A glutamate on one helix of this target, flanked by an alanine and a leucine, offers a binder a charged anchor right beside hydrophobic surface. The target is a tetratricopeptide repeat protein from Streptomyces, and the binder was an antibody Fv. All structures and binding effects here were estimated by modeling, and none was tested experimentally.

Target sequence: RRVLGEDHPDTLSTAFNLAIDLAELGRTEAARDLGEDTLARRRRVLGEDHPDTLKTARLLELLEATEDVPDIE

Starting Fv: VH: EVQLLESGGGLVQPGGSLRLSCAASGFTVSSYEMNWVRQAPGKGLEWVSSISPYKGTTYYADSLKGRFTISRDNSKNTLYLQMNSLRAEDTAVYYCARYTILGQMIWGQGTLVTVSS VL: QSVLTQPPSASGTPGQRVTISCTGTSSNIEKNIILSWYQQLPGTAPKLLIYGDIFHASGVPNRFSGSKSGTSASLAISGLRSEDFADYYCGTYDKSLNRLVFGGGTRLEIK

In silico complex, binder last:
Amino acid sequence: RRVLGEDHPDTLSTAFNLAIDLAELGRTEAARDLGEDTLARRRRVLGEDHPDTLKTARLLELLEATEDVPDIE
Amino acid sequence: EVQLLESGGGLVQPGGSLRLSCAASGFTVSSYEMNWVRQAPGKGLEWVSSISPYKGTTYYADSLKGRFTISRDNSKNTLYLQMNSLRAEDTAVYYCARYTILGQMIWGQGTLVTVSS
Amino acid sequence: QSVLTQPPSASGTPGQRVTISCTGTSSNIEKNIILSWYQQLPGTAPKLLIYGDIFHASGVPNRFSGSKSGTSASLAISGLRSEDFADYYCGTYDKSLNRLVFGGGTRLEIK
């Protein structure tokens, strides 16, 4: 991985996909943290109305709605 | 490579019993919600039962009336469905499925249960 | 018992666009609902197409798209191909009942 602060579209796509992978594993809070960081960066780089920015925002809405992950230890 | 492989289907008489197995690979079965879903010939998908991750709380469709029991054996990484008091209406392909909180779902290939005299 | 209603069939010609609807029977289902779409080719197990209302499962082309508004969701398939002949199901997880709920399925015919 190149740079934590890098806002290149490919880096942001990797971060978005990792957030989805974390959520699939039941790591909802980690997924949410990464998604929030990715959303902030996509808003800055791509703008608020860009499809990838909107997709990232939707992911966070869904993760918030599922914050009660049952029986995860 | 995540895989689910069902087995144990077959022909059984009404009132009989059958145990279905679902061998999981590529993930730990106890870390995910596992489900049984069935599909009668020419019909749609019908949820049957689920078992929660870790704690293993079980849930069942109301139509089963306590005739089926879902379980898992973590040492074999395998999900089971014990079916008792089988009826003709239970004839279906039974699928094992893994569900996650974003609505992702991995399906097995299914195993056919035929309940007939 | 939650019901998701789909038309029993839909049809289109190669290259065209078709939309398959999925409608809930009450507002308690659409609140905080995560909706998925499944494709079932003849004689095969269902396979995930869309999850989280709009996200593509791995390997699913962009010509498949999901949307949801109010009590209704839609699967759109553009650039129809003969291999899209299948049954399509919507599905949700009802958190209050801890169970999956499926629509009745839509058979898509390609001419």

Numbering is sequential along each chain, not an antibody scheme. Antibody residues are marked heavy-chain or light-chain, and the rest are the target's. At the start, CDR-H3 met that glutamate, Glu24, and the hydrophobic patch of Ala23, Leu59 and Leu63. CDR-L2 lay against Arg58, with a salt bridge from light-chain Asp53, while CDR-H2 reached Ile72 in the target's tail.

Round 1 tried heavy-chain Thr100→Ser in CDR-H3, where the threonine packed against Glu24. The mutant was predicted to bind about as well as the starting design, which remained the running best. Serine only grazed Glu24, heavy-chain Ile101 picked up packing there, and light-chain Tyr51 lost Ile20. The neighbor may have made up for the missing methyl group.

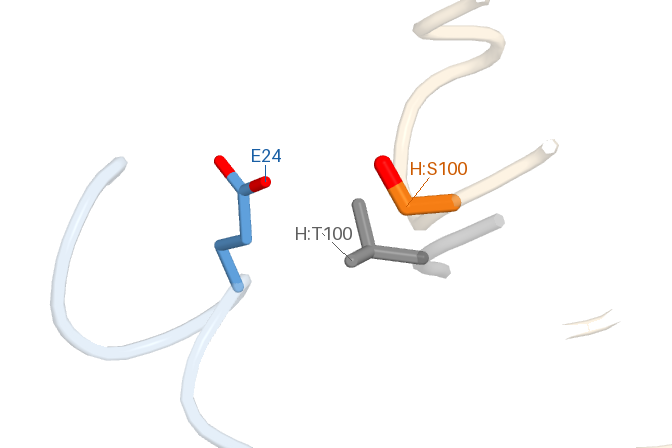
Heavy-chain Thr100→Ser beside Glu24, with the old side chain gray, the new one orange and target residues blue, as in all close-ups. Each close-up shows one of several predicted models, with close polar atoms joined by dashes; the text counts only contacts that most of the models share.

Round 2 combined heavy-chain Thr100→Tyr, at the same Glu24 contact, with light-chain Lys95→His in CDR-L3, where the lysine brushed Ala65 through Asp68. The variant showed a large loss in predicted affinity and was dropped. No reliable pose emerged. A ring might have crowded Glu24, or the acidic stretch might have missed the lysine's charge, but the pairing could not separate these explanations.

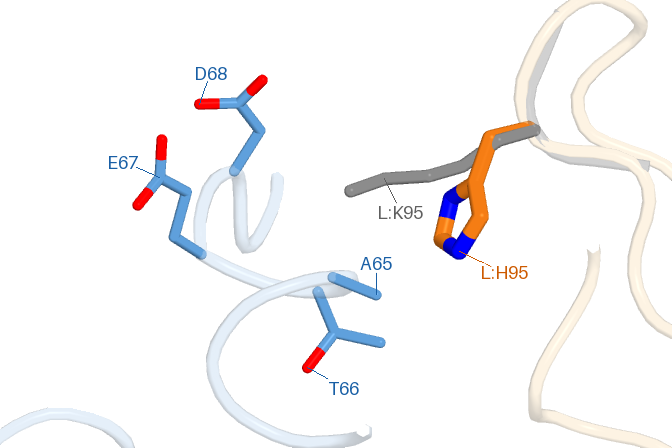
Light-chain Lys95→His near Ala65, Thr66, Glu67 and Asp68, with the variant laid onto the earlier pose.

Round 3 made light-chain Ile34→Gly and Gly52→Tyr. The CDR-L1 isoleucine rested on Thr66, and the CDR-L2 glycine lay just within reach of Leu62. Following these changes, the binder was expected to hold far less tightly, and the model could not place it with confidence. Removing packing in one loop while adding bulk to the other could have spoiled the fit in either place.

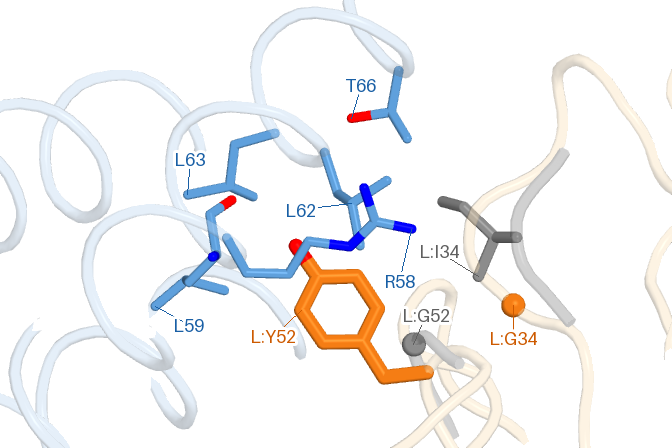
Light-chain Ile34→Gly and Gly52→Tyr with Arg58, Leu59, Leu62, Leu63 and Thr66.

Round 4 turned to CDR-H2 with heavy-chain Tyr54→Asn and Lys55→Asn. The tyrosine packed on Ile72, and the lysine skimmed Asp71. With both asparagines in, computed affinity was essentially unchanged, so the running best stood. Neither kept a steady contact, which suggested that the original pair contributed little.

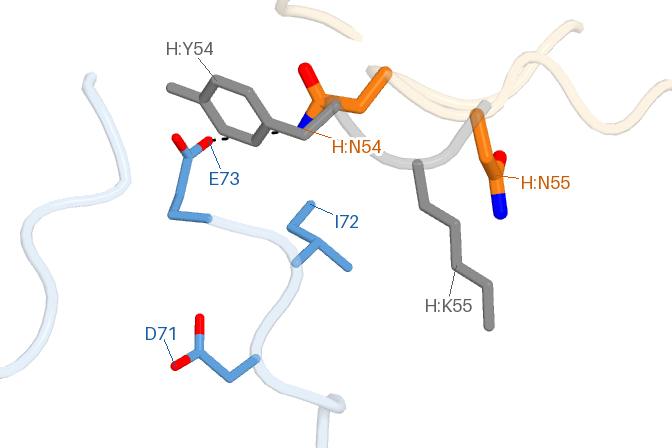
Heavy-chain Tyr54→Asn and Lys55→Asn near Asp71, Ile72 and Glu73.

Round 5 paired heavy-chain Tyr32→Arg, at a CDR-H1 position in faint contact with Glu24 and Leu25, with light-chain Ile54→Leu, at one that packed on Arg58. The model indicated unaltered binding, and neither change was kept. The arginine stayed peripheral and formed no salt bridge. The leucine packed on Lys55 as well as Arg58, while light-chain Tyr51 lost Ile20. Either aliphatic isomer seemed able to lie along the hydrocarbon stems of those basic side chains.

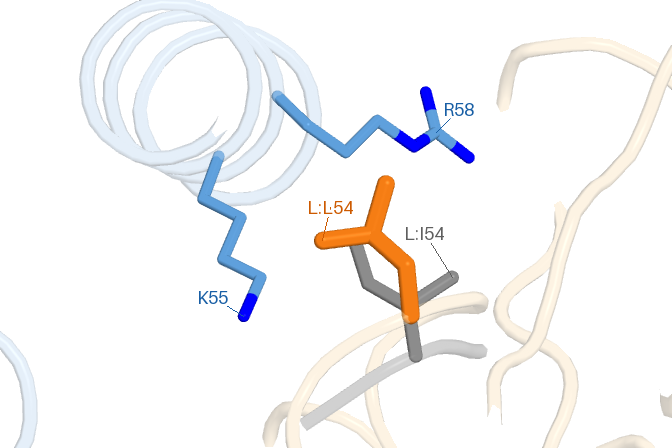
Light-chain Ile54→Leu against Lys55 and Arg58.

Round 6 made light-chain Gly52→Thr, beside Leu62, and light-chain Phe55→Tyr, whose original ring sat among Phe16, Lys55, Arg58 and Leu59. Applied to the running best, the pair was predicted to strongly disfavor binding. There was no dependable pose to inspect. Both changes added size and a hydroxyl near hydrophobic surface, and either could have been responsible.

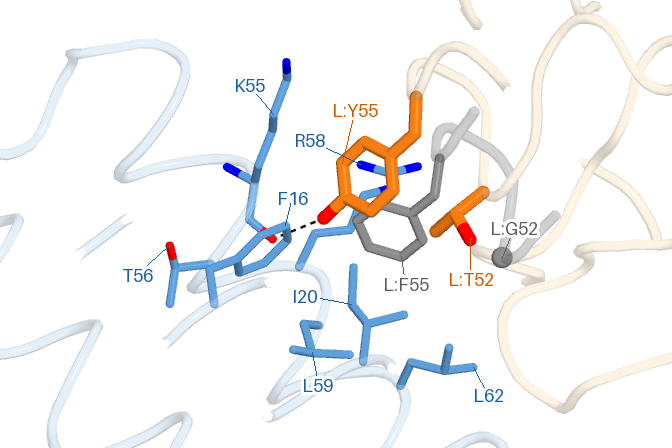
Light-chain Gly52→Thr and Phe55→Tyr with Phe16, Ile20, Lys55, Arg58, Leu59 and Leu62.

Round 7 tested heavy-chain Tyr54→Phe, at the Ile72 contact, with light-chain Lys95→Tyr, at the edge of Ala65 through Asp68. This mutant was expected to bind less avidly than the running best, and its placement was uncertain. Since heavy-chain position 54 had already tolerated asparagine, the lysine replacement was the likelier cause, though it was not isolated.

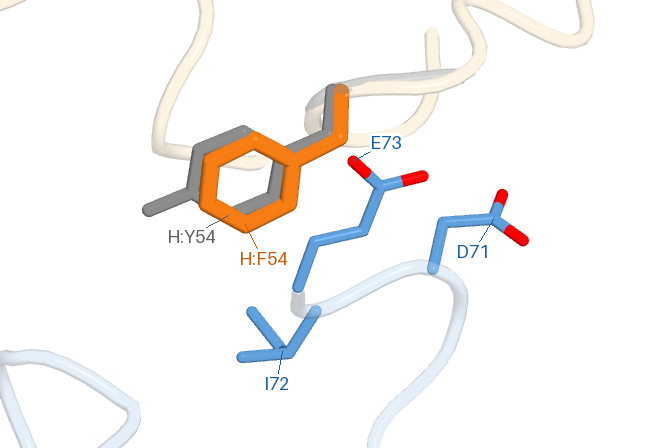
Heavy-chain Tyr54→Phe near Asp71, Ile72 and Glu73, with the variant laid onto the earlier pose.

Round 8 made light-chain Gly52→Asp alone, at the glycine bordering Leu62. The variant registered a loss in computed affinity and was set aside. Aspartate formed a salt bridge with Arg58, but the pose shifted. Heavy-chain Arg98 lost its salt bridge to Glu24, heavy-chain Leu102 left Leu59, and light-chain Tyr51 left Ile20. New contacts, including a backbone hydrogen bond from heavy-chain Ile101 to Glu24, apparently did not compensate. Together with the tyrosine and threonine variants, this suggested there was little room for a side chain here.

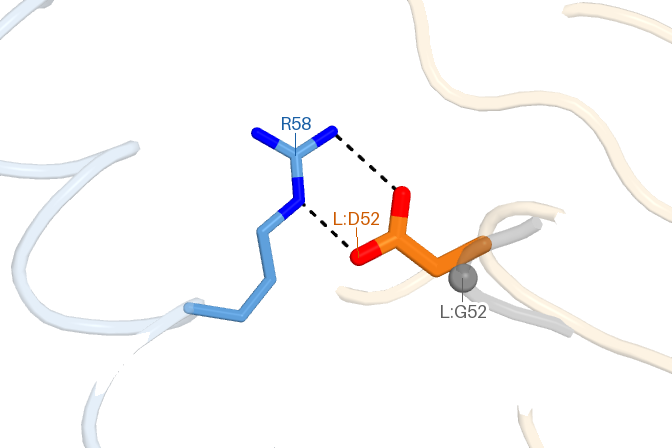
Light-chain Gly52→Asp beside Arg58, with the old binder laid onto the new pose.

Round 9 combined heavy-chain Tyr32→Pro, at the fringe of Glu24 and Leu25, with light-chain Ile34→Val, at the Thr66 contact. After these changes, the binder was predicted to hold about as tightly as the running best, which stayed in place. In a shifted pose, proline had no stable contact, valine packed on Leu62, and heavy-chain Thr100 gained a hydrogen bond to Glu24. Neither original side chain appeared essential.

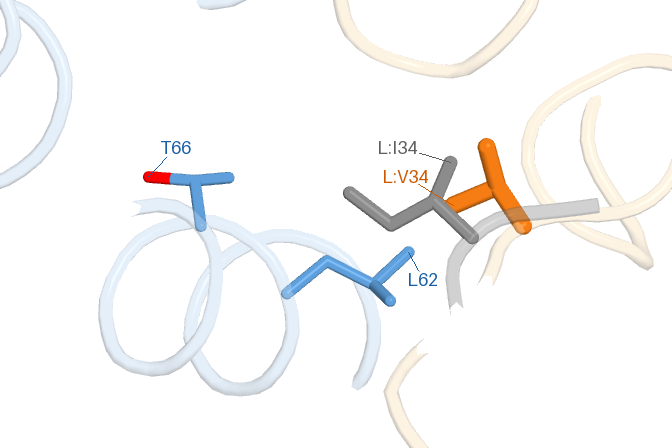
Light-chain Ile34→Val with Leu62 and Thr66.

Round 10 tried light-chain Ile34→Arg, again replacing the residue that lay on Thr66. Once it was in the sequence, predicted affinity was higher, making this the running best. The arginine itself had no steady partner. The pose shifted so that Glu24 accepted hydrogen bonds from heavy-chain Thr100 and the backbones of heavy-chain Ile101 and Leu102. Meanwhile, heavy-chain Arg98 lost its salt bridge and heavy-chain Leu102 lost Leu59. The benefit was probably indirect, perhaps from reseating CDR-H3 around the carboxylate.

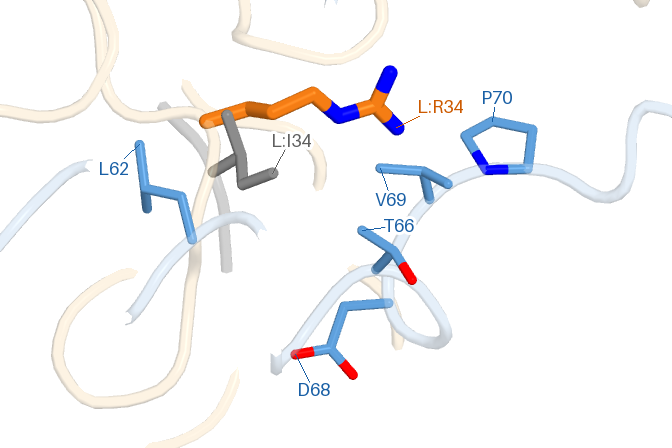
Light-chain Ile34→Arg with Leu62, Thr66, Asp68, Val69 and Pro70.

Round 11 made light-chain Tyr51→Asn and Ile54→Val. The framework tyrosine now only brushed Ile20 and Glu24, while the isoleucine packed on Lys55 and Arg58. The model pointed to severely impaired binding and gave no trustworthy pose. Shrinking both residues may have removed support from CDR-L2 and its contact surface, but their separate effects were unknown.

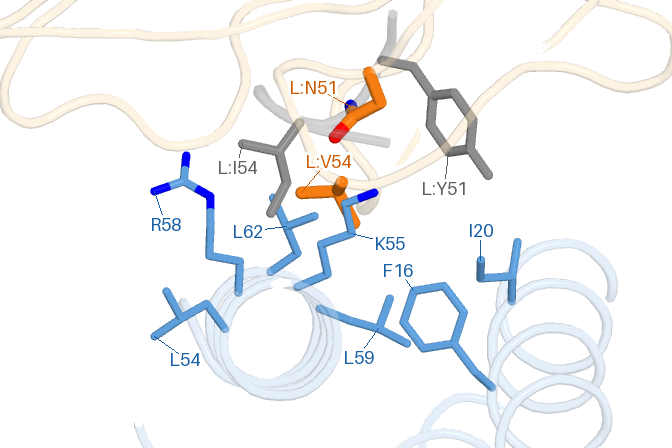
Light-chain Tyr51→Asn and Ile54→Val with Phe16, Ile20, Leu54, Lys55, Arg58, Leu59 and Leu62.

Round 12 tested heavy-chain Thr100→Tyr alone, where threonine now both packed against Glu24 and hydrogen-bonded to it. On the running best, this change was computed to disfavor binding heavily, with no convincing pose. The ring was probably too large to fit beside Glu24. That could have been enough to explain round 2, leaving its histidine unjudged.

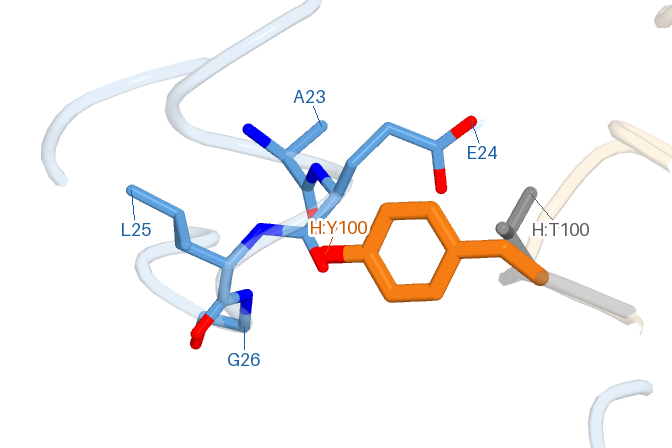
Heavy-chain Thr100→Tyr near Ala23, Glu24, Leu25 and Gly26, with the variant laid onto the earlier pose.

Round 13 revisited heavy-chain Thr100→Ser, with the threonine still bonded to Glu24. The mutant was expected to bind much as the running best did and was not adopted. Serine kept the hydrogen bond, but a shift in pose cost the backbone bonds from heavy-chain Ile101 and Leu102. In exchange, light-chain Ile33 packed on Glu61, and light-chain Lys68 moved away from the like-charged Arg58. A small hydroxyl side chain seemed sufficient.

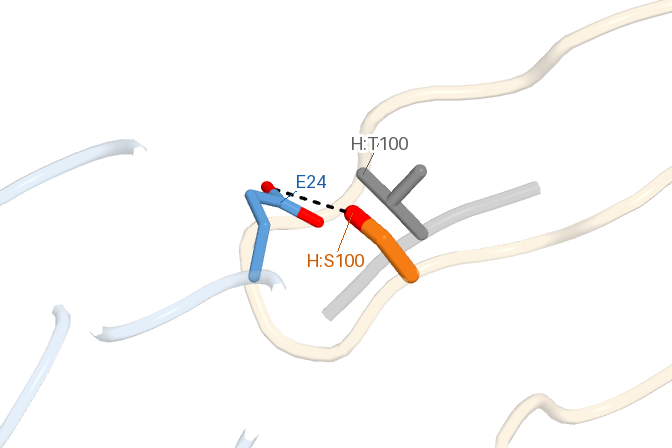
Heavy-chain Thr100→Ser beside Glu24.

Round 14 paired heavy-chain Leu102→Phe with light-chain Arg34→Lys. The leucine packed on Ile20 and Glu24 and made a backbone hydrogen bond to the latter, while the arginine had no fixed partner. The variant showed a steep loss in modeled affinity and was discarded. Phenylalanine reached Ala23, Leu59, Leu62 and Leu63, and lysine found no lasting contact. The backbone bonds to Glu24 disappeared, as did packing by heavy-chain Thr100. The ring may have pried CDR-H3 away, although round 13 lost those bonds without penalty and the lysine could not be excluded.

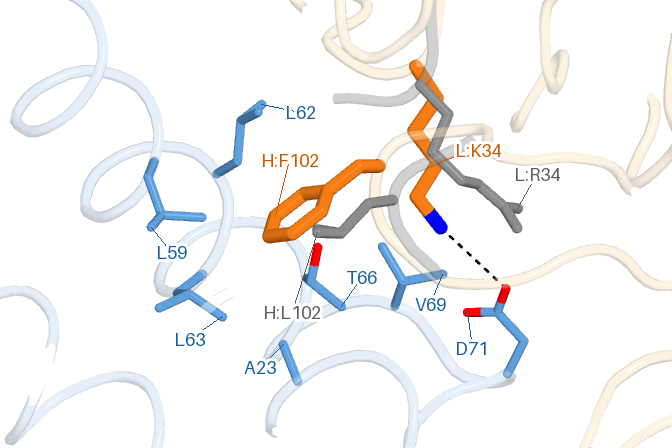
Heavy-chain Leu102→Phe and light-chain Arg34→Lys with Ala23, Leu59, Leu62, Leu63, Thr66, Val69 and Asp71.

Round 15 made heavy-chain Thr57→Ser, at a position without steady contact, and light-chain Phe55→Leu, where the ring touched Phe16, Ile20, Lys55, Arg58, Leu59 and Leu62. Following these changes, the binder was predicted to hold far more tightly and became the running best. Serine remained unengaged, and leucine packed only on Lys55 and Arg58. Heavy-chain Arg98 regained its Glu24 salt bridge, heavy-chain Tyr32 bonded to the Glu24 backbone, and heavy-chain Leu102 returned to Leu59. Hydrogen bonds to Glu24 from heavy-chain Ile101, Leu102 and Gln104 were lost. The smaller light-chain residue may have let the interface settle better, but neither change was tested alone.

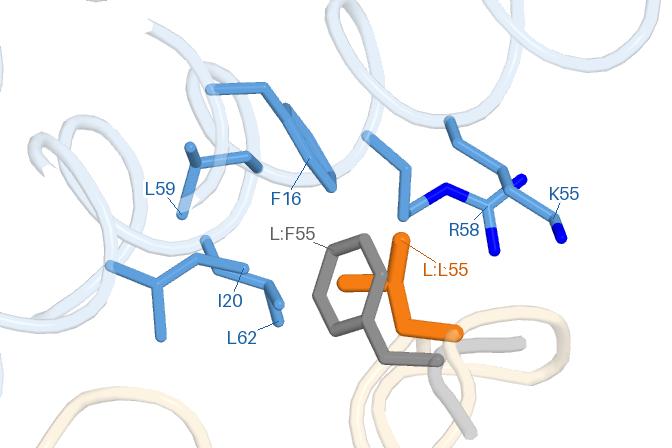
Light-chain Phe55→Leu with Phe16, Ile20, Lys55, Arg58, Leu59 and Leu62.

Round 16 tried heavy-chain Lys55→His, where lysine lightly touched Asp71 and Glu73. With histidine in place, expected affinity was about the same, so the lysine stayed. The ring packed on Asp71 to no evident benefit. Like the earlier asparagine variant, this suggested a permissive position.

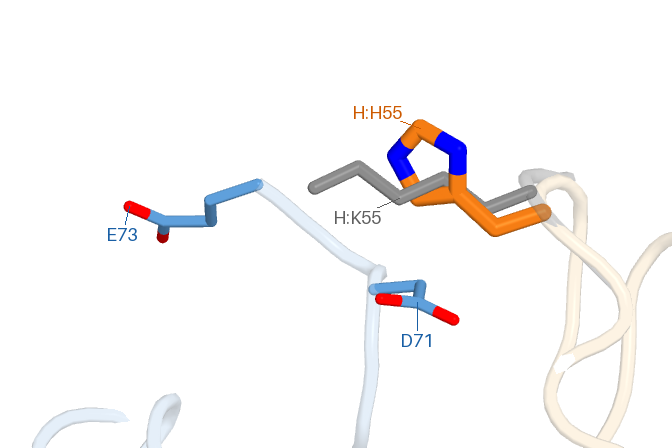
Heavy-chain Lys55→His near Asp71 and Glu73.

Round 17 combined heavy-chain Tyr54→Arg, at a position that no longer had a steady contact, with heavy-chain Thr100→Ser, at the Glu24 hydrogen bond. The model indicated improved binding, and both changes were kept. Arginine hydrogen-bonded to the backbones of Asp71 and Ile72 and packed on Glu73, while serine preserved the Glu24 bond. Heavy-chain Tyr59 gained Pro70 and heavy-chain Ile101 gained Ala23 and Thr66, although heavy-chain Leu102 lost Leu62. Serine had been neutral twice on earlier backgrounds, so the arginine's reach into the acidic tail was the likelier, though unproven, source of the gain.

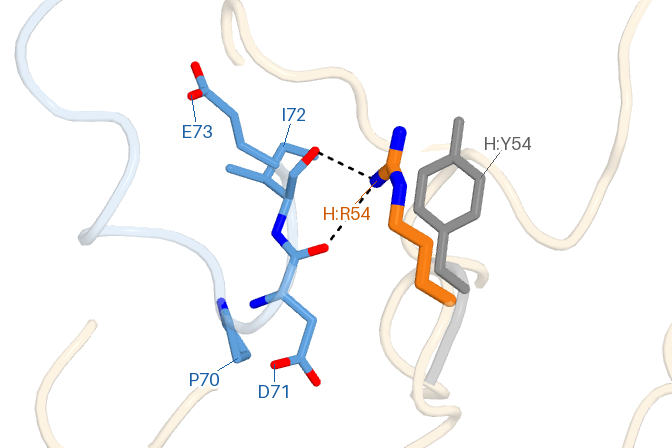
Heavy-chain Tyr54→Arg with Pro70, Asp71, Ile72 and Glu73.

That design was the best overall, with a confidently modeled interface and far better predicted binding than the start. It carried heavy-chain Tyr54→Arg, Thr57→Ser and Thr100→Ser, plus light-chain Ile34→Arg and Phe55→Leu.

Final Fv: VH: EVQLLESGGGLVQPGGSLRLSCAASGFTVSSYEMNWVRQAPGKGLEWVSSISPRKGSTYYADSLKGRFTISRDNSKNTLYLQMNSLRAEDTAVYYCARYSILGQMIWGQGTLVTVSS VL: QSVLTQPPSASGTPGQRVTISCTGTSSNIEKNIRLSWYQQLPGTAPKLLIYGDILHASGVPNRFSGSKSGTSASLAISGLRSEDFADYYCGTYDKSLNRLVFGGGTRLEIK

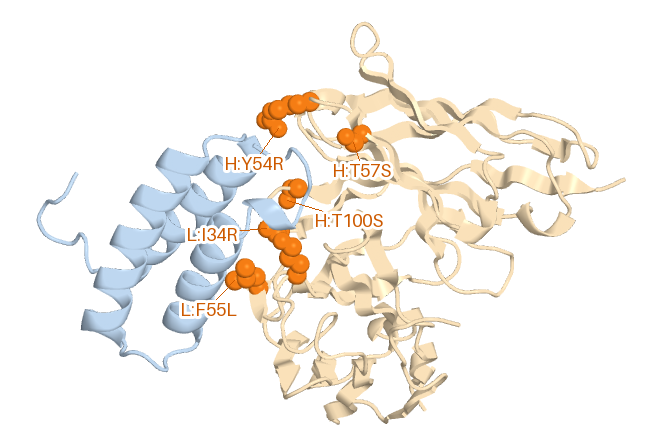
The final complex, with the target pale blue, the binder pale orange and side chains that differ from the start as orange spheres.

Against this target, the predictions favored surrounding Glu24 with polar partners: a salt bridge from heavy-chain Arg98, hydrogen bonds from heavy-chain Tyr32 and Gln104, and a small serine or threonine at heavy-chain position 100. Next door, aliphatic heavy-chain Ile101 and Leu102 covered the patch around Ile20, Ala23, Leu59 and Leu63. Arg58 was met by light-chain Asp53 and by the backbone of light-chain Gly52, with aliphatic side chains at light-chain positions 54 and 55 lying along it and Lys55.

The acidic tail suited basic residues and hydrogen-bond donors. In the final model, light-chain Arg34 and Lys95 both formed salt bridges with Asp68, heavy-chain Ser52 and Ser57 bonded to Asp71, and heavy-chain Arg54 held the tail's backbone.

The predictions argued most clearly against tyrosine at heavy-chain position 100 and against replacing light-chain Gly52, even to add a salt bridge. Paired changes also cast doubt on enlarging heavy-chain Leu102 or light-chain residue 55, shrinking light-chain Tyr51 and Ile54 together, and giving up light-chain Lys95. Overall, the models favored side chains that let the whole interface fit over those that simply touched more of the target.